A binder for this site on bacterial 6,7-dimethyl-8-ribityllumazine synthase has to deal with mixed chemistry: exposed hydrophobic side chains lie beside glutamates and a polar loop. Covering the former is usually favorable, while taking water away from the latter has a cost unless they find new partners.

Target sequence: MKTIEGDLTATTARFAIVAGRFNGFVVESMVTAAVDTLRRHGVDENSITLVRVPGAFELPIAVGKIIDQRNVDAVITLGAVIRGSTPHFEYVASQCASGIAAISRETGVPVSFGVLTTETIEQAIERAGTKMGNKGVDAAMTALEMVSLLRQLE

Starting minibinder, 94 residues: SKKRKEIIKISIAIVKVLIRNLDWLLENGNYNMIENAVKYLKGQGFKEIDKYLDELEKLLEEYKKAKGDERKKIMKKMLKVLKKILKALKKLAQ

The two are predicted to dock like this:
Amino acid sequence: MKTIEGDLTATTARFAIVAGRFNGFVVESMVTAAVDTLRRHGVDENSITLVRVPGAFELPIAVGKIIDQRNVDAVITLGAVIRGSTPHFEYVASQCASGIAAISRETGVPVSFGVLTTETIEQAIERAGTKMGNKGVDAAMTALEMVSLLRQLE
Amino acid sequence: SKKRKEIIKISIAIVKVLIRNLDWLLENGNYNMIENAVKYLKGQGFKEIDKYLDELEKLLEEYKKAKGDERKKIMKKMLKVLKKILKALKKLAQ
């Protein structure tokens, strides 16, 4: 049996981070962690582009544009959708995930999904920099691995 | 206002999470979470907690320089200050 899998050594890759401004305390922690994760794995800070959008609903269109206009190897999406804080919670979460998946499939560019969907603000904060982890780290690690994997499948 | 009430709810949530995770954050040197929380809270203009936020910043800097049992003492002071901040924010939410 032959196994093909990515590693975390895509140090020459170019990344875009597309981050929602809504729930900014949470999302900014994830942005910082994603950038730090990429840099700790040898990615040059000059190879990282940060794009800010109003909220998670706007992530798909910005992802599509950055892929069209820039030579990026992966996109990391970061956002927080919180029941009771984000209007139309279920709609925003569903449309965000569906739009991102479609763009990634159509373009062949991996787009990691670092969008927290939680019942409470406290749950989101705890997943963005406490002992419960940081979703920004996870999203950056996924993007690193996917770039490596897809380069092997070319 | 509706926006102001939402900011107070977020601020309460931040402080509750800090209280719940303070020992872990300090033990693991994850000072950024505390520093960013203070920066966020100062940016909201809660005059009722300004002196507590200043005290929390001073205690964090002392913690960074301290060792051993002194760190435990400072952490207990930080927890007391955080609880005062939480009480003040909850009063604003009423």

All structures and binding effects here are computed, and none is measured in a laboratory. Each variant is made from, and compared with, the best design so far, which I call the parent sequence.

In the starting model, the binder's first helix lies along target I121, E122, I125 and E126 and reaches the target loop at T130 and K131. Its second helix gathers M33, A37 and Y40 around target F25.

Variant 1 combines I10V in the first helix with M33F in the second, and predicted binding shows no real movement. Binder I10 only grazes target I121, and the shorter valine has no lasting contact. At binder position 33, phenylalanine keeps the methionine's contact with target F25 and also reaches I125, G129 and T130. The replacements may each be neutral or may offset one another. Neither is carried forward.

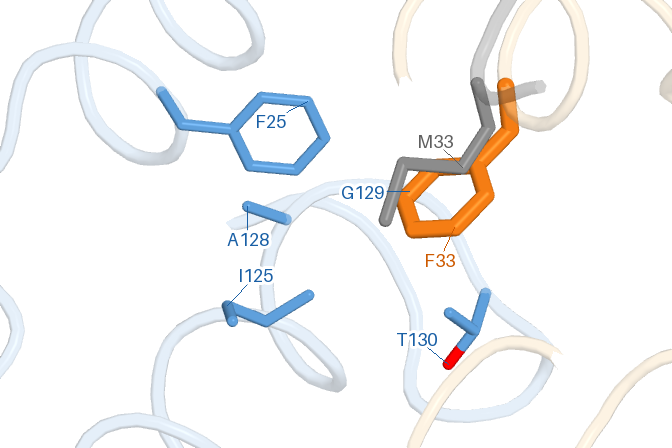
M33F beside target F25, I125, G129 and T130, with the old side chain gray, the new one orange and target residues blue. Throughout, dashed lines are the polar contacts of just the one model drawn; the text follows the consensus of the predictions, so the two can differ.

Variant 2 carries I14V and R20M, both in the first helix; modelled binding is greatly diminished. Binder I14 spans target F25 and I125, whereas valine reaches only F25. Binder R20 forms salt bridges with target E122 and E126, whereas the uncharged methionine merely brushes E126. Binder A13 picks up contact with target E122 as binder K16 stops resting against it. Lost packing and lost charge pairing are both plausible causes, and the parent sequence stays.

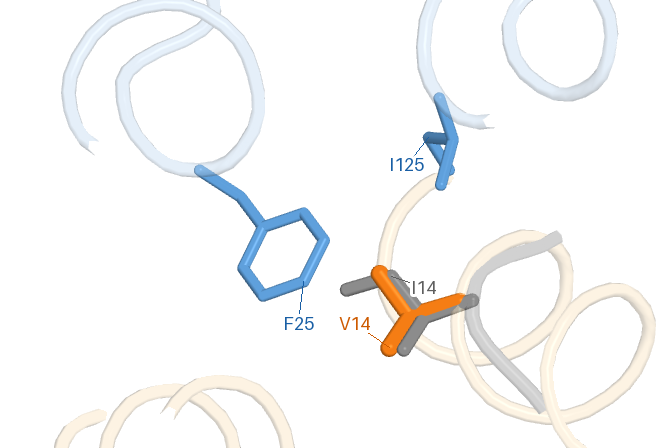
I14V with target F25 and I125.

For variant 3, W24F in the first helix, the computed binding call is a large loss. Both rings lie against target T130 and K131. Elsewhere, binder M33 loses target F25, while binder A13 and N21 gain target E122 and K131, respectively. These contacts do not readily explain so large a drop, though the broader tryptophan ring may cover the loop better. W24 stays.

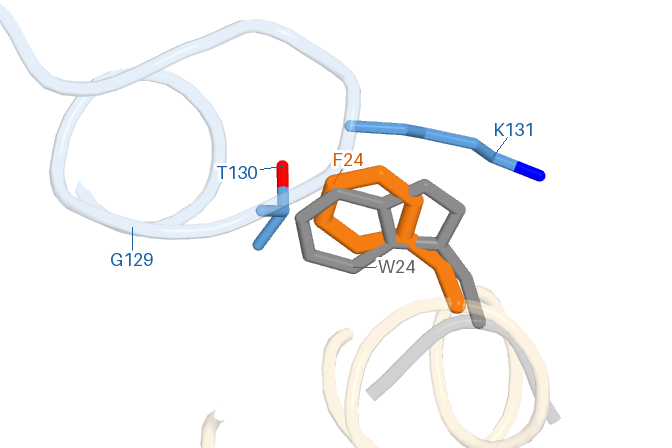
W24F next to target G129, T130 and K131.

Variant 4 pairs R20K with N36V, and the predicted direction of binding is steeply downward. Lysine keeps the salt bridge to target E126 but not the one to E122, which also loses its contact with binder K16 while gaining one with binder A13. In the second helix, valine sits against target F25, which binder N36 hardly reaches. Arginine's broad charged group may span the glutamates better than lysine can, but valine is also a poor helix former, so the blame cannot be assigned. Both are dropped.

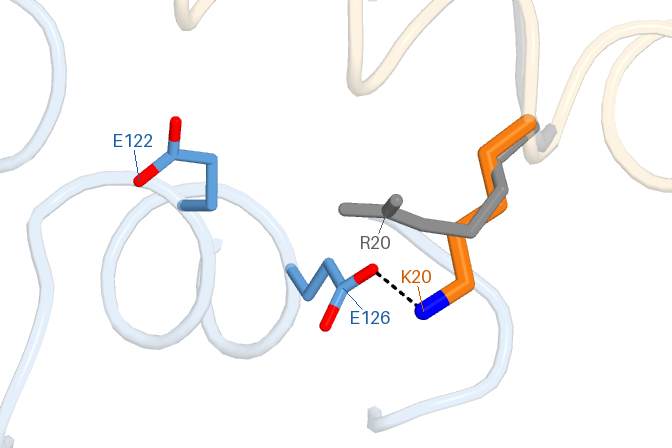
R20K with target E122 and E126.

Variant 5 is the first-helix mutant A13P; expected binding is diminished. Proline keeps the alanine's contact with target I121 and adds E122, but the salt bridge from binder K16 to that glutamate disappears. Proline lacks the backbone amide hydrogen that a helix uses, so local distortion is a reasonable inference. Alanine is retained.

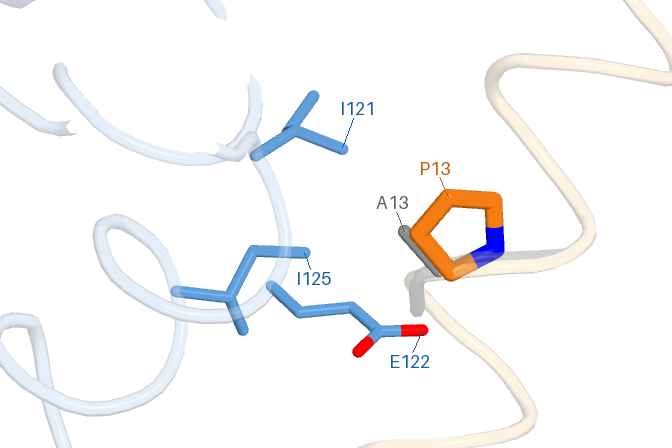
A13P near target I121, E122 and I125.

The predicted call for variant 6, A13L, is a large loss of binding. Where alanine nestles against target I121, leucine makes only glancing contact with I121, E122 and I125. Binder K16 also loses both its packing and its salt bridge with target E122. A larger side chain making poorer contact suggests there is too little room for it. The parent sequence is unchanged.

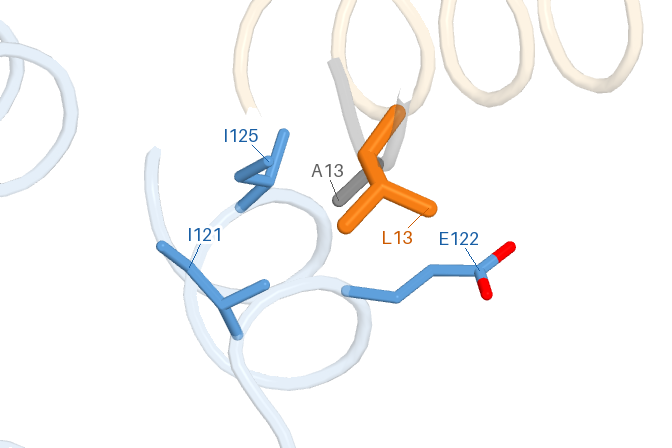
A13L near target I121, E122 and I125.

Variant 7 is I14V alone, and computed binding moves downward. Valine again holds target F25 and lets go of I125, while binder A13 gains target E122. Isoleucine's extra carbon probably helps fill the space between those hydrophobic target side chains. The drop is smaller than in variant 2, which suggests that R20M adds harm of its own there. I14 stays.

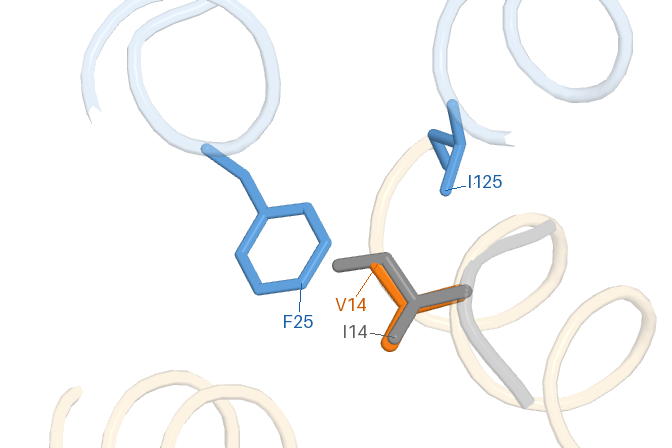
I14V alongside target F25 and I125.

Variant 8 carries M33L; modelled binding is preserved. Leucine rests on target F25 just as methionine does, so this position appears to accept another hydrophobic side chain of similar size. With no clear advantage, the replacement is not kept.

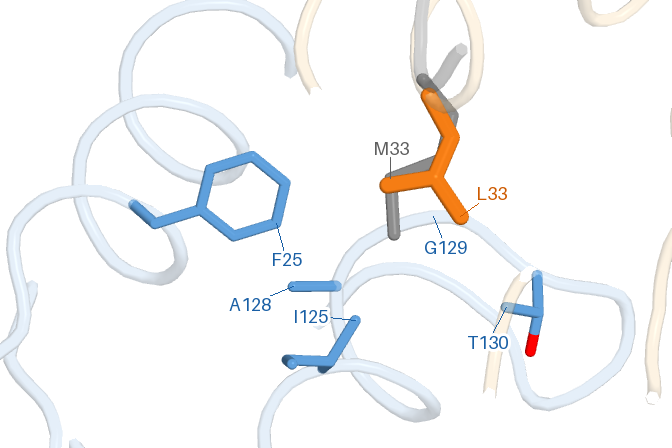
M33L with target F25, I125 and the loop from A128 to T130.

For variant 9, N36Y, the computed binding call is a gain. The asparagine only skims target F25, but tyrosine lies against that residue and hydrogen bonds to its backbone. Binder N21 also gains contact with target K131. Tyrosine plausibly suits the spot because it offers a ring for the hydrophobic surface and a hydroxyl for the exposed backbone. This variant becomes the parent sequence.

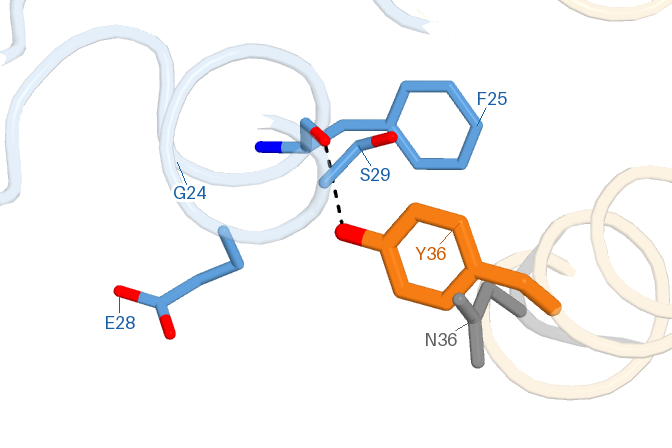
N36Y beside target G24, F25, E28 and S29.

Variant 10 adds R20P and L25R in the first helix, and predicted binding heads sharply downward. In the parent sequence, binder R20 pairs with target E122 and E126, and binder L25 lightly touches target G129 and T130. The variant cannot be placed reliably on the target, so its contacts are unknown. Proline removes a charge and may disrupt the helix, while arginine may disturb the packing around the former leucine. Neither is adopted.

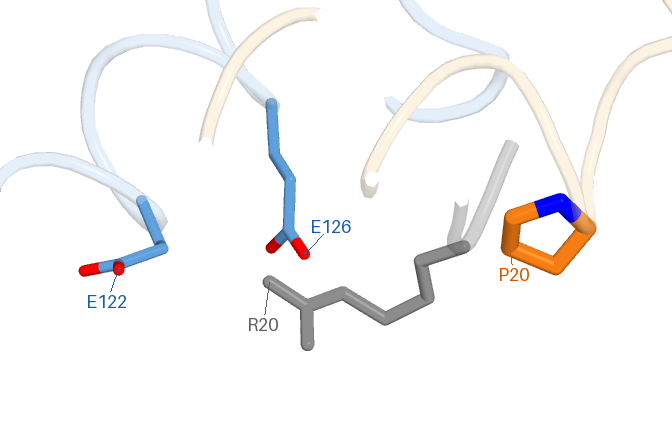
R20P with target E122 and E126.

Variant 11 has N21W in the first helix and N30H in the following loop; expected binding is about the same. Binder N21 contacts target T130 and K131, whereas tryptophan keeps K131 and hydrogen bonds to E126. Histidine gives up the hydrogen bond from binder N30 to the backbone of target G129 and finds no stable substitute. Binder K9, A13 and V17 gain contacts, but binder K16 and R20 both release target E122. Gains and losses may cancel, and the N36Y design remains the parent sequence.

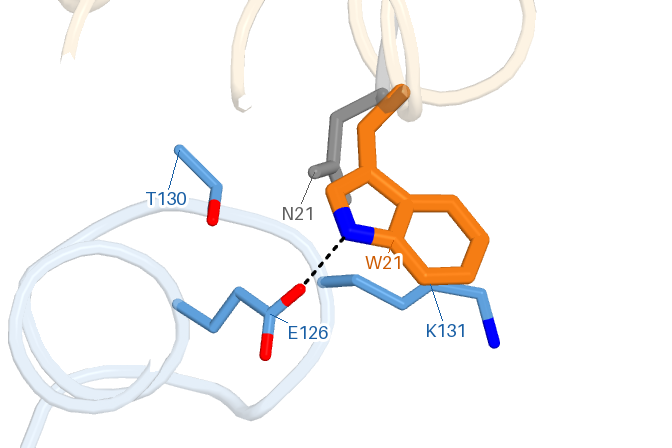
N21W with target E126, T130 and K131.

The modelled call for variant 12, W24Q with A37F, is a large loss of binding. Beforehand, binder W24 covers target T130 and K131, and binder A37 sits against target F25. Afterward there is no trustworthy arrangement of the complex to inspect. Glutamine removes a broad aromatic face and phenylalanine may crowd a tight spot, but their effects cannot be separated. Both are discarded.

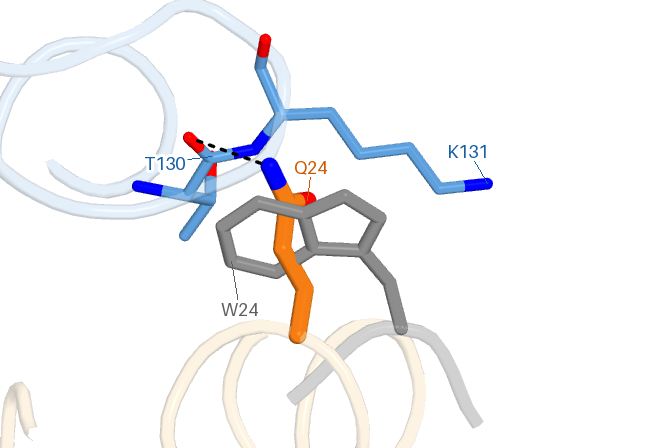
W24Q with target T130 and K131.

Variant 13 makes the replacement A13V, and the computed direction of binding is strongly downward. Contact at this position shifts from target I121 to E122, and binder K16 loses its hold on that glutamate. Binder Y36 gains target E28, evidently without making up the difference. With proline, leucine and valine all faring worse than alanine, the likely requirement is a small residue that is comfortable in a helix. A13 stays.

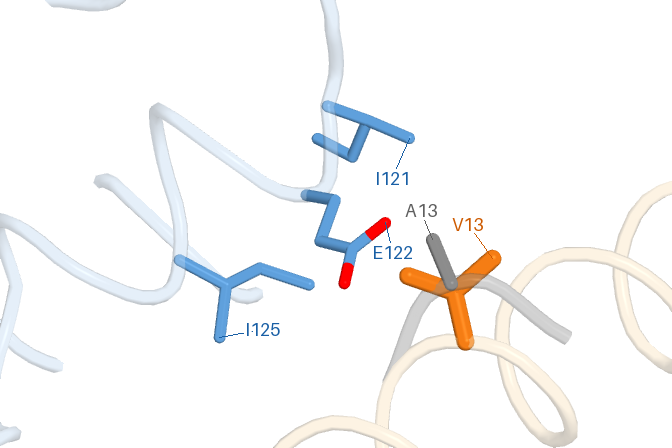
A13V near target I121, E122 and I125.

Variant 14 is W24F, now with binder Y36 present; predicted binding is diminished. Phenylalanine again keeps the contacts with target T130 and K131. Binder N21 gains a hydrogen bond to the backbone of target K131, while target E122 gains binder A13 and loses binder K16 and R20. The surrounding changes differ from those in variant 3 and the penalty is milder, but the shared direction suggests that the larger ring itself matters. Tryptophan is retained.

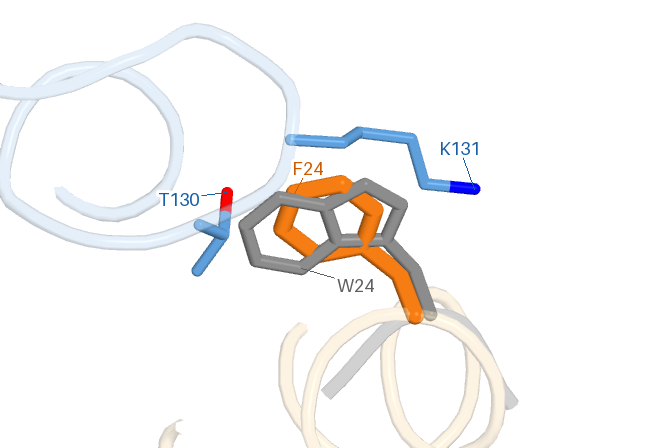
W24F beside target T130 and K131.

For variant 15, I10W with M33F, the predicted binding call is a gain. Binder I10 has no persistent target contact in the parent sequence, but tryptophan reaches a largely hydrophobic patch formed by target N23, F25, V26, I82, I121 and I125. Binder F33 keeps the methionine's contacts with target F25 and G129 and adds T130, and binder K9 now meets target I121. Since M33F brings no gain alongside I10V, the tryptophan is a tempting explanation, but neither replacement is tested alone and the credit belongs to the pair. Both enter the parent sequence.

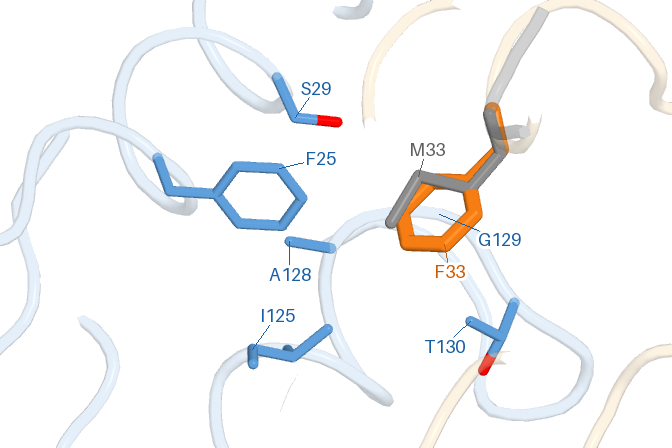
M33F among target F25, S29, I125, G129 and T130.

Variant 16 combines V17K with F33Y, and modelled binding goes steeply downward. Binder V17, in the first helix, lies against target E122, I125 and E126, while binder F33 contacts target F25, G129 and T130. The variant's position on the target is too uncertain to give contacts. Lysine could complement the glutamates, but it may force a long, charged side chain against target I125, and the tyrosine hydroxyl may be buried without a partner. Either could be responsible, and neither is kept.

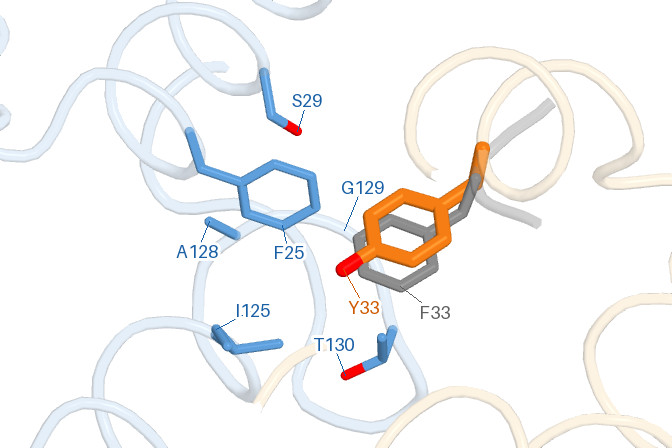
F33Y among target F25, S29, I125, G129 and T130.

The best design overall is variant 15, which carries I10W, M33F and N36Y. It is predicted to bind far better than the starting design, and its interface is modelled with confidence.

Final sequence: SKKRKEIIKWSIAIVKVLIRNLDWLLENGNYNFIEYAVKYLKGQGFKEIDKYLDELEKLLEEYKKAKGDERKKIMKKMLKVLKKILKALKKLAQ

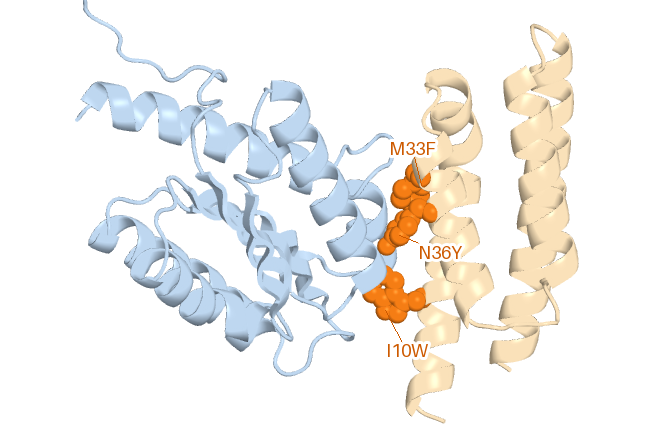
The whole final complex, with the target pale blue, the binder pale orange and the side chains changed by I10W, M33F and N36Y as orange spheres.

The predictions favor a binder that surrounds target F25 and the nearby isoleucines with hydrophobic side chains. On the binder, that means tryptophan at 10 together with phenylalanine at 33, isoleucine at 14 to span target F25 and I125, and tyrosine at 36 to combine packing with a backbone hydrogen bond. Binder V17, A37 and Y40 complete this surface, although none is tested alone. On the polar side, the favored design keeps binder R20 paired with target E122 and E126, lays binder W24 over target T130 and K131, and hydrogen bonds to that loop through binder N21 and N30.

The clearest things to avoid in the binder are a larger residue or proline at 13, shortening 14 to valine, and shrinking the ring at 24. Every variant that replaces R20 is also predicted to bind far worse, as are those with lysine at 17, tyrosine at 33 or phenylalanine at 37, but those warnings all come from paired replacements. Overall, the models favor aromatic bulk where there is hydrophobic target surface left to reach, and a small side chain where the helix already lies close.